The starting design was a 65-residue minibinder set against a CARD domain-containing protein from Atlantic cod, Gadus morhua. Two of its helices and two of its strands faced the target's helices and the loop at the end of the target chain.

Target sequence: LADLELRRVRCEFVKTVKISVIRGLLDDLLEQKVFSTEDKDSVMENERSRKDRARCLIDMVIGKGEKASRIMIASMKKKYYDLCSTLGLISSPAGVGELLP

Starting binder: NKLKLSEKQVIYYLYRYLGSNPYFKIYIKDGKVYIIEQEDGKNYYFSQSYKKVADFLIEEIKKQQ

Structure prediction before any mutation:
């Protein structure tokens, strides 16, 4: 469940993502037709801080559903590998390794 | 397909999956799992089909075996 996976990493994403990554993700999501021009403009124009822009971006993708969330994760893995490593998206989710049977 | 989780187990494994930061509150109602994330004095709401979440958690547990 890609939308649940984004929910898991949401807090760290907001804390760590750089504005250049936010802009790059907005361009990718627009190209993949996950975001409209209005969606991209909402992230950049309606929010002022880096953290608020990050919140707006990830919450909008989660709200669009699992397919949209999967596209975002795939884009991040392709273009922003170090960020994905920091968030725990590269290897099997480490937090899942402590699930009890 | 034999592995099944009770509602209590689903909630427990979800807390483990999501972690303790930010704060989460999880409950199940009418076939849905509701997750409330509390961050900086605000609540962020997420909901998903109970069956989808339970199936996802079962698959995650199987990966560890």
């Amino acid at each position: 469940l890609a939308d649940l996976e984004l929910r898991r990493v949401r807090c760290e994403f907001v804390k760590t993502v750089k504005i250049s990554v936010i802009r790059g993700l907005l361009d990718d999501l627009l190209e993949q037709k996950v975001f409209s021009t209005e969606d991209k403009d909402s992230v950049m124009e309606n929010e002022r801080s880096r953290k608020d822009r990050a919140r707006c971006l990830i919450d909008m993708v989660i709200g669009k559903g699992e397919k949209a969330s999967r596209i975002m994760i795939a884009s991040m893995k392709k273009k922003y590998y170090d960020l994905c490593s920091t968030l725990g998206l590269i290897s099997s989710p480490a937090g899942v390794g402590e699930l009890l049977p | 397909n034999k592995l099944k989780l009770s509602e209590k187990q689903v909630i427990y494994y979800l807390y483990r999956y999501l972690g303790s930061n930010p704060y989460f509150k999880i409950y199940i109602k009418d076939g849905k799992v509701y997750i409330i994330e509390q961050e900086d004095g605000k609540n962020y709401y997420f909901s998903q089909s109970y069956k989808k979440v339970a199936d996802f958690l079962i698959e995650e547990i199987k990966k560890q075996q």

All structures and effects here were computed, not measured, with each effect reflecting how a structure prediction model rated the interface.

The binder's L14, Y17, F46 and F56 gathered around target L4, while its Y13, R16, I61 and Q64 met target L99 in the terminal loop. On the polar side of the interface, binder E37, E39 and D40 formed salt bridges with a patch of target arginines, R7, R10 and R55. Each candidate was made by mutating the best binder so far, called the parent, and was compared with it.

The first candidate, F56I, changed a phenylalanine in the binder's second helix that rested against target L1 and L4. Predicted binding was much weaker, and the binder could no longer be placed reliably. Isoleucine is hydrophobic too, but it is shorter and branches near the backbone, so it probably could not cover those leucines as the ring had.

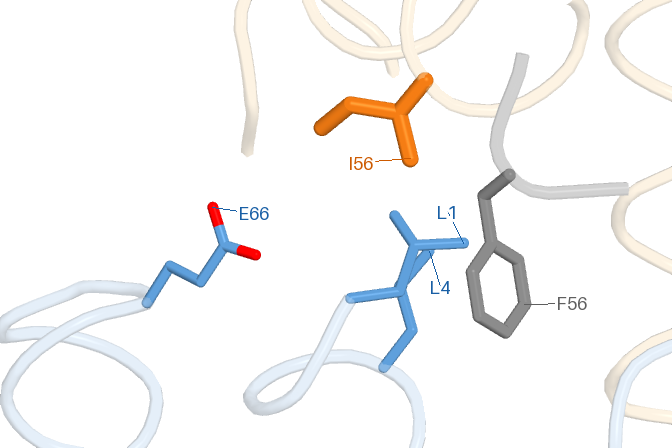
F56I beside target L1, L4 and E66, with the old side chain in gray, the new one in orange and target residues in blue. Only one of the repeated predictions is pictured each time, with dashes for its possible hydrogen bonds; only those that persist from model to model count as bonds in the text.

Y44R replaced a tyrosine on the binder's third strand that lay against target R10. The mutation was predicted to destabilize the complex, and the binding geometry became uncertain. A likely reason is that it brought a positive charge to a surface already rich in arginine.

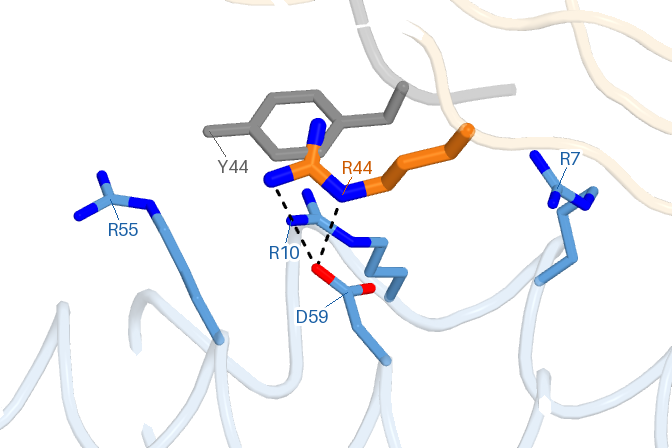
Y44R with target R7, R10, R55 and D59.

E37S/D40E altered two binder acids at once: E37 on the second strand, which paired with target R7 and R10, and D40 in the following loop, which paired with target R55. Predicted binding was stronger, and this candidate became the parent. S37 made a hydrogen bond to target R7, and E40 kept the salt bridge to R55. Binder Y44 also reached target R7, and binder I61 met target L100. A small polar residue may fit better beside R7, or the longer acid may reach R55 more comfortably, but neither mutation was tested alone.

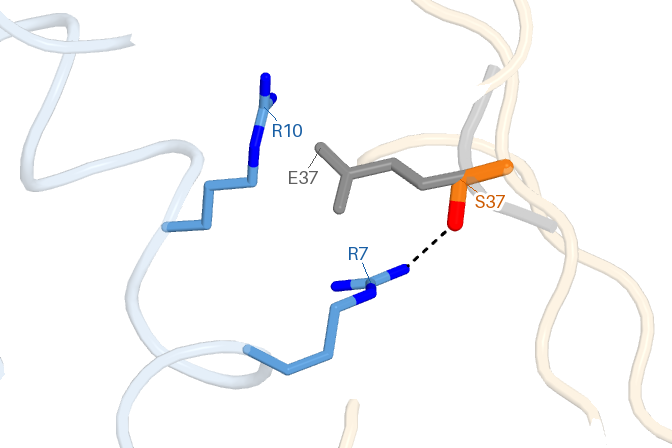
E37S, from the E37S/D40E candidate, with target R7 and R10.

Y17F removed the hydroxyl from a tyrosine in the binder's first helix, which touched target L4, R8, P93 and V96 and was hydrogen-bonded to R8. This was expected to reduce affinity. Phenylalanine retained those neighbors and added target E5, but the hydrogen bond was gone, as was the salt bridge from binder E39 to target R55. The hydroxyl seems to have helped hold the binder in register.

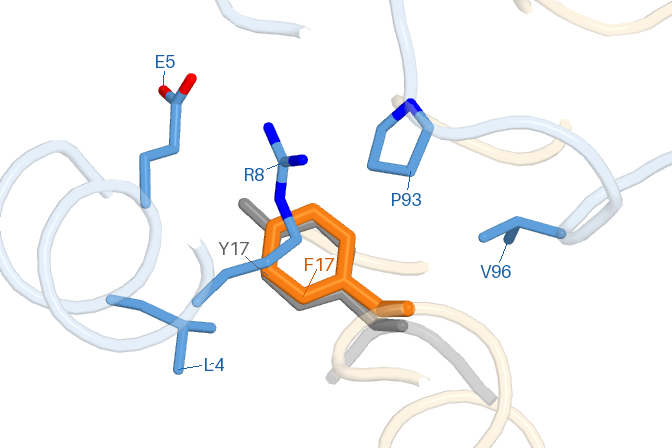
Y17F among target L4, E5, R8, P93 and V96.

With S37D, an acid replaced the binder serine that was hydrogen-bonded to target R7. Predicted binding weakened. The aspartate only grazed target R10 and formed no salt bridge, while contacts with target L1 and C11 were lost elsewhere. A complementary charge was apparently not enough here, perhaps because the short side chain could not point it toward the arginines.

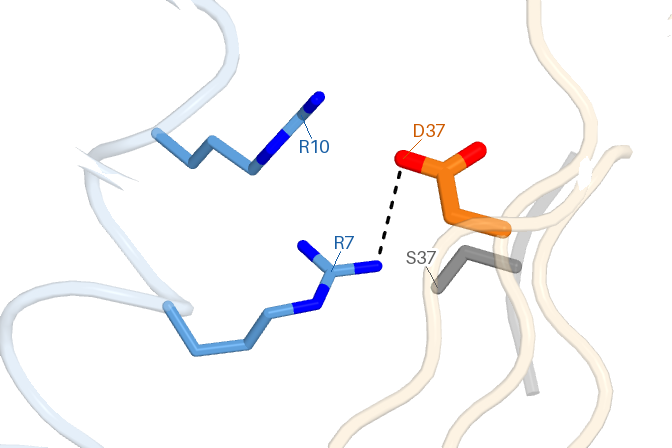
S37D next to target R7 and R10.

E40L put leucine in place of the binder's loop glutamate, the salt-bridge partner of target R55. The complex was predicted to be less stable. Leucine made only glancing contact with target D52 and R55, and binder Y44 moved off target R10. A greasy side chain probably had little to offer between these charged residues.

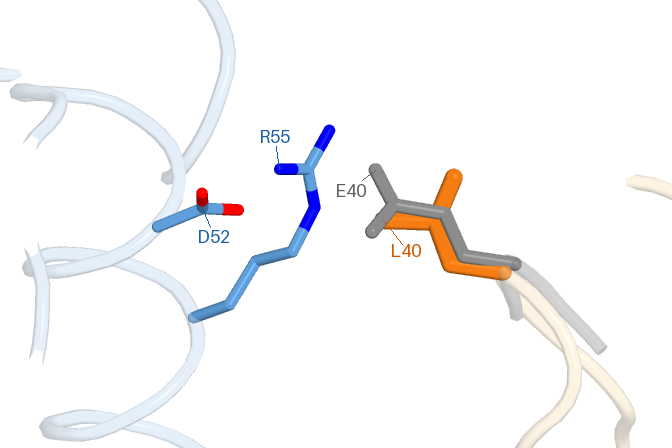
E40L near target D52 and R55, with the old binder laid onto the new pose.

L14F/N21Q enlarged two binder residues: L14 in the first helix, which sat against target L4, and N21 in a loop, which brushed target C11 and K15. Together they were expected to reduce affinity sharply, and no dependable arrangement of the complex emerged. Crowding of L4 by the new ring is plausible, though its effect cannot be separated from that of the glutamine.

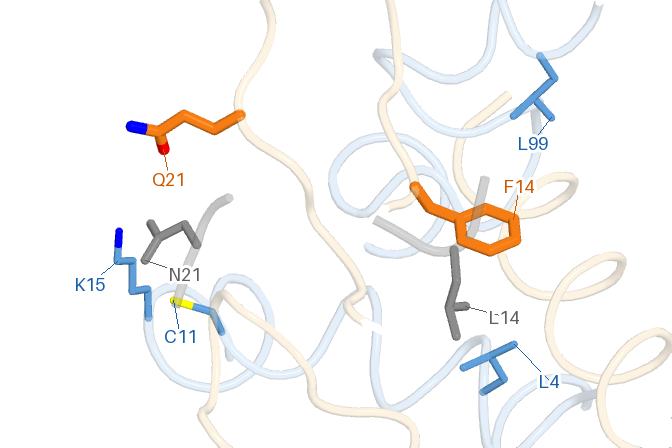
L14F/N21Q laid onto the parent's pose, with target L4, C11, K15 and L99.

Y17L returned to the binder tyrosine that spanned target L4, R8, P93 and V96, this time removing the ring along with the hydroxyl. Predicted binding was far weaker, with no trustworthy pose to inspect. Read alongside the milder loss from Y17F, this suggests that the broad aromatic face and the hydrogen bond to R8 both contributed.

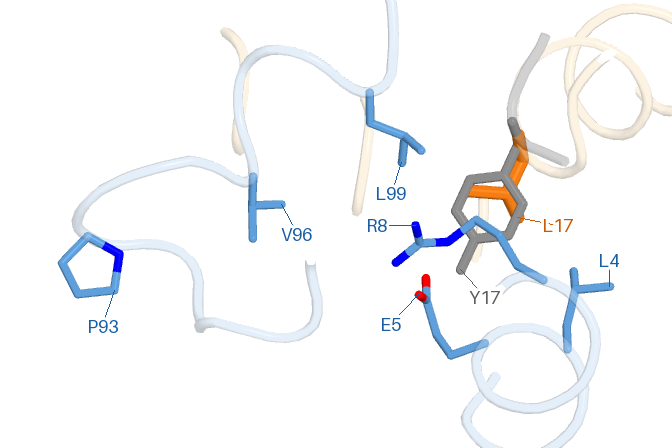
Y17L with target L4, E5, R8, P93, V96 and L99.

E60D shortened a glutamate in the binder's second helix that, in this parent, only skimmed target P93. The change was predicted to destabilize the complex. Aspartate found no steady partner, and the binder shifted, losing contacts with target C11, P93 and G95. So light an original contact hardly explains the result, though aspartate offers less nonpolar surface and is generally less comfortable in a helix.

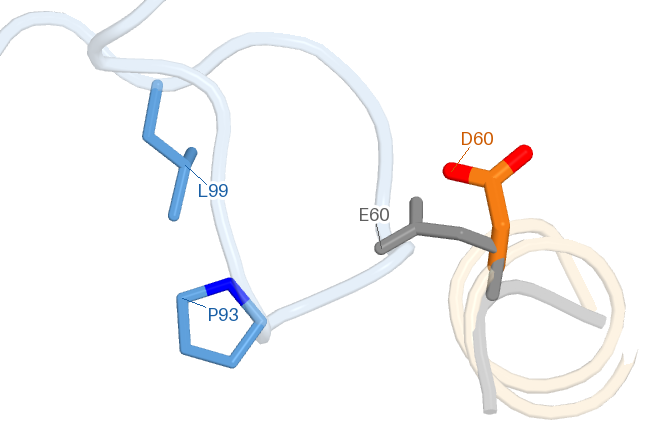
E60D near target P93 and L99.

Y44D placed an acid where the binder's tyrosine lay along target R7 and R10. Expected affinity fell steeply, and the binder's position was left unresolved. Although a negative charge might seem to suit arginines, they also stack well against aromatic rings, and a short aspartate probably could not replace that surface. Loss of the ring may have hurt Y44R as well.

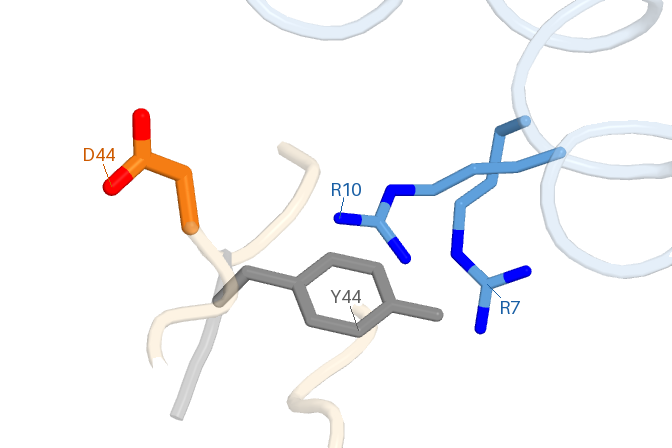
Y44D laid onto the parent's pose, beside target R7 and R10.

Y44F took only the hydroxyl from the same tyrosine beside target R7 and R10. Predicted binding was weaker. The phenylalanine kept both arginine contacts and added target D59 and I62, while binder R16 lost a hydrogen bond to the backbone of target G95. The local contacts do not explain the decline, but a ring with a polar tip may be better suited to such charged surroundings.

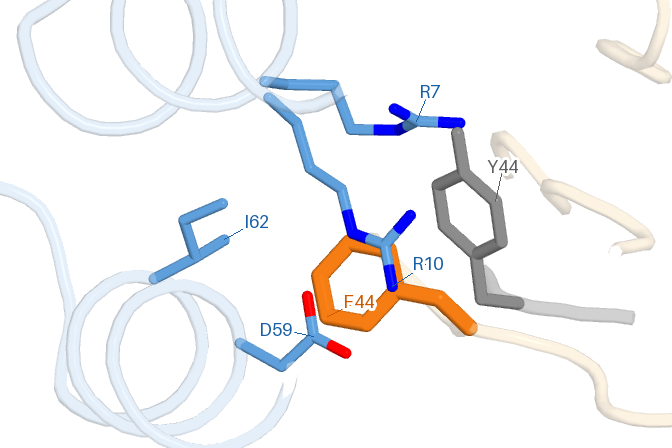
Y44F with target R7, R10, D59 and I62.

Farther along the binder's third strand, Q48F replaced a glutamine that touched target L1 and was hydrogen-bonded to target D3. It was predicted to stabilize the complex greatly and was carried forward with E37S/D40E. The new ring nestled against target D3, L4, R7 and I62. The binder shifted, bringing its Y44 against target R55 and its E40 near the like charge of target D52. Burying a large ring against leucine, isoleucine and the nonpolar stem of an arginine probably outweighed the lost hydrogen bond.

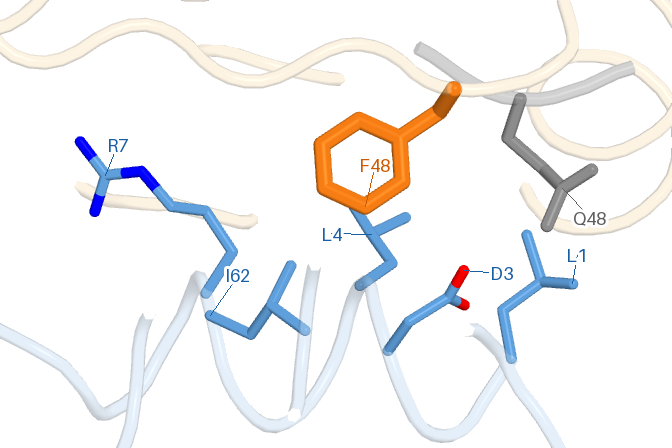
Q48F among target L1, D3, L4, R7 and I62.

F48I then exchanged that ring, with its contacts to target D3, L4, R7 and I62, for a branched aliphatic side chain. Predicted binding became much weaker. Isoleucine reached only target L1, and binder L18 and I35 both came away from target R7. Hydrophobicity alone appeared insufficient: the site seemed to need the reach and flat shape of phenylalanine.

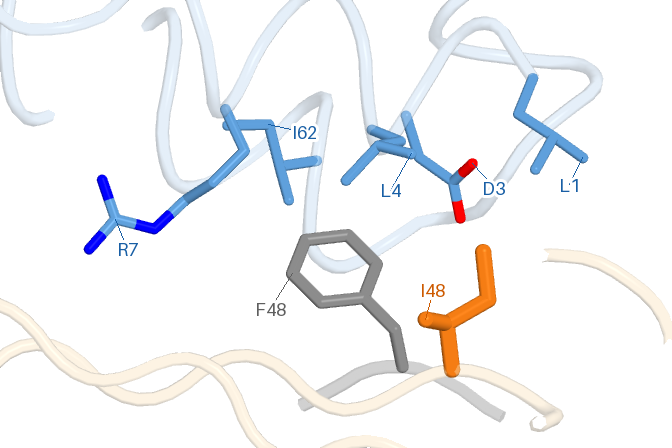
F48I with target L1, D3, L4, R7 and I62.

L14R introduced a long, charged side chain where the binder's leucine met target L4. This was predicted to destabilize the complex severely, and the modelled pose was too uncertain to read. Arginine would likely be costly to bury in the hydrophobic cluster around L4, particularly with target R7 and R8 nearby.

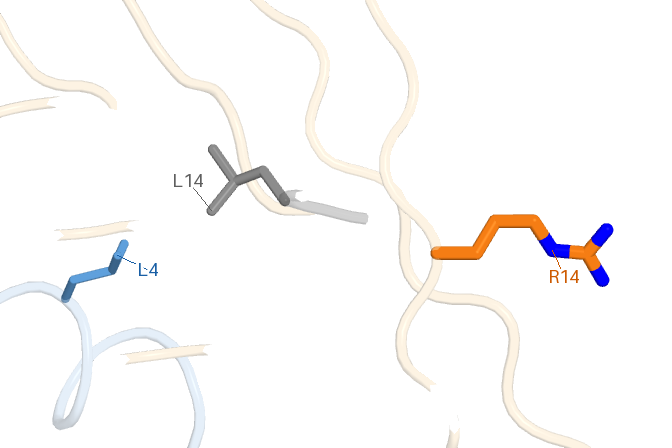
L14R laid onto the parent's pose, next to target L4.

E40N neutralized the binder glutamate that now lay close to target D52 while pairing with target R55. Expected affinity was essentially unchanged, and the parent was kept. Asparagine made only faint contact with R55, and a salt bridge appeared between binder K52 and target E66. Losing an attraction may have been offset by relieving a repulsion. Leucine had fared worse here, possibly because it is nonpolar, although it was tested in a different parent.

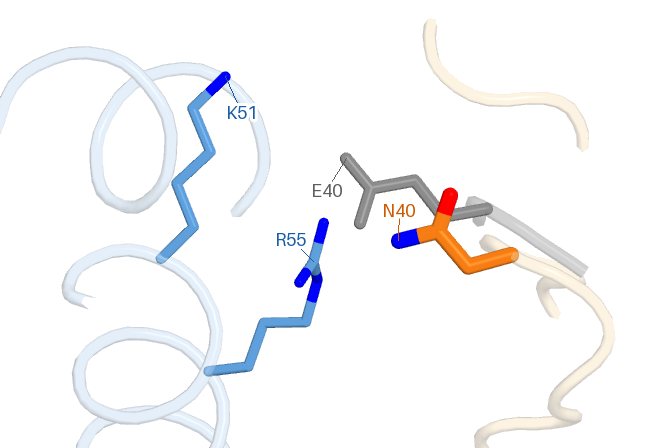
E40N near target K51 and R55.

E60I put a hydrophobic residue in place of the binder glutamate that, since the shift in pose, had rested on target L99. The mutation was expected to enhance affinity, and the candidate became the new parent. Isoleucine contacted both V96 and L99 of the target, and binder K52 gained a salt bridge to target E66. This nonpolar stretch of the target's loop probably prefers a hydrocarbon neighbor to an acid, which also fits the result of E60D.

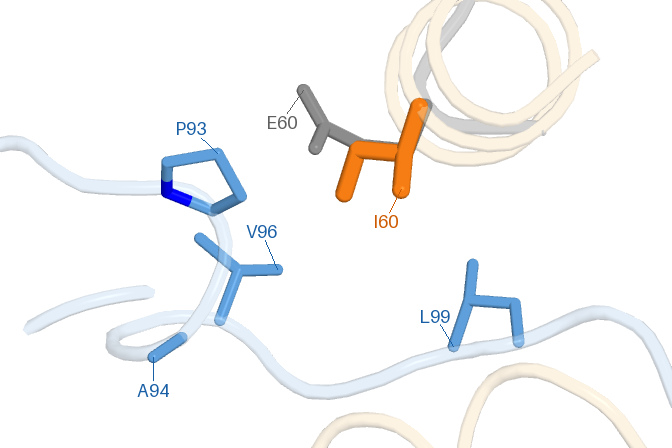
E60I with target P93, A94, V96 and L99.

F46K swapped in lysine for a ring on the binder's third strand that covered target R7, R10, D59 and I62. Predicted binding was far weaker. Lysine scarcely reached target I62 and G63 and made no salt bridge with D59, while binder F48 lost its own contact with I62. The mutation likely removed central packing while adding a positive charge near the target's arginines.

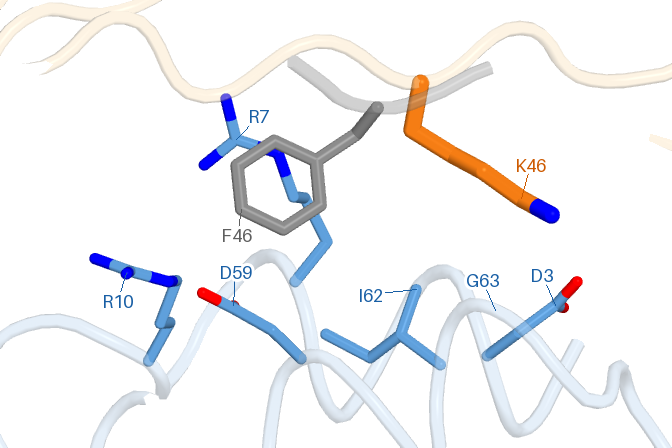
F46K among target D3, R7, R10, D59, I62 and G63.

I35L changed only the branching of a residue on the binder's second strand that leaned against target R7. A large loss of affinity was predicted, and the binder had no well-defined placement. The original contact does not readily account for so big an effect. Isoleucine favors strands more than leucine does, so it may have supported the binder's sheet as well as fitting against R7.

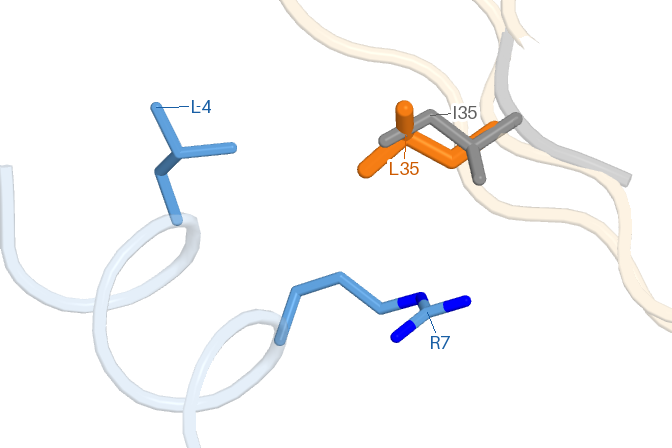
I35L laid onto the parent's pose, with target L4 and R7.

The best design overall was E37S/D40E/Q48F/E60I. Its predicted binding was much stronger than that of the starting design, and its interface was modelled with confidence.

Final binder: NKLKLSEKQVIYYLYRYLGSNPYFKIYIKDGKVYIISQEEGKNYYFSFSYKKVADFLIEIIKKQQ

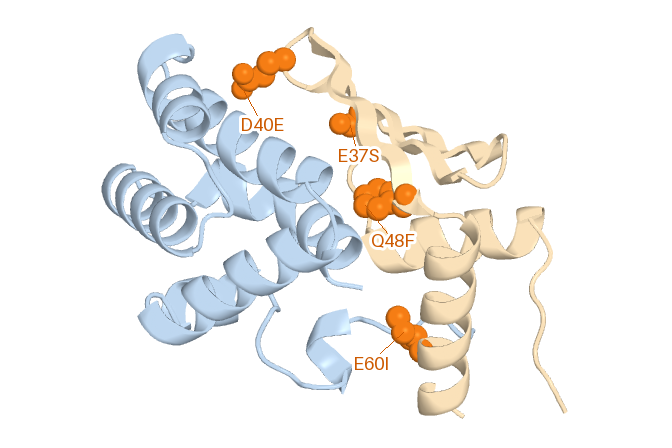
The whole final complex, with the target in pale blue, the binder in pale orange and the side chains of E37S/D40E/Q48F/E60I as orange spheres.

For this target, the predictions favor a closely fitted, largely aromatic surface around target L4, R7 and I62. On the binder, that means phenylalanine at 46, 48 and 56, leucine at 14 and isoleucine at 35. Tyrosine is preferred at binder position 17, where it covers target L4 and hydrogen-bonds to R8, and at 44, beside the target's arginines. A hydrophobic side chain at binder position 60 suits target V96 and L99.

At the charged edge, the predictions favor polar binder residues: serine over aspartate at 37, and glutamate or asparagine at 40, alongside the unmutated E39 that pairs with target R10 and R55. They argue against putting charges into the hydrophobic cluster, replacing rings with smaller aliphatic side chains, and adding an acid merely because an arginine is near. The target's arginines appear to serve as packing surfaces as much as charges, so a side chain facing them needs a fitting shape.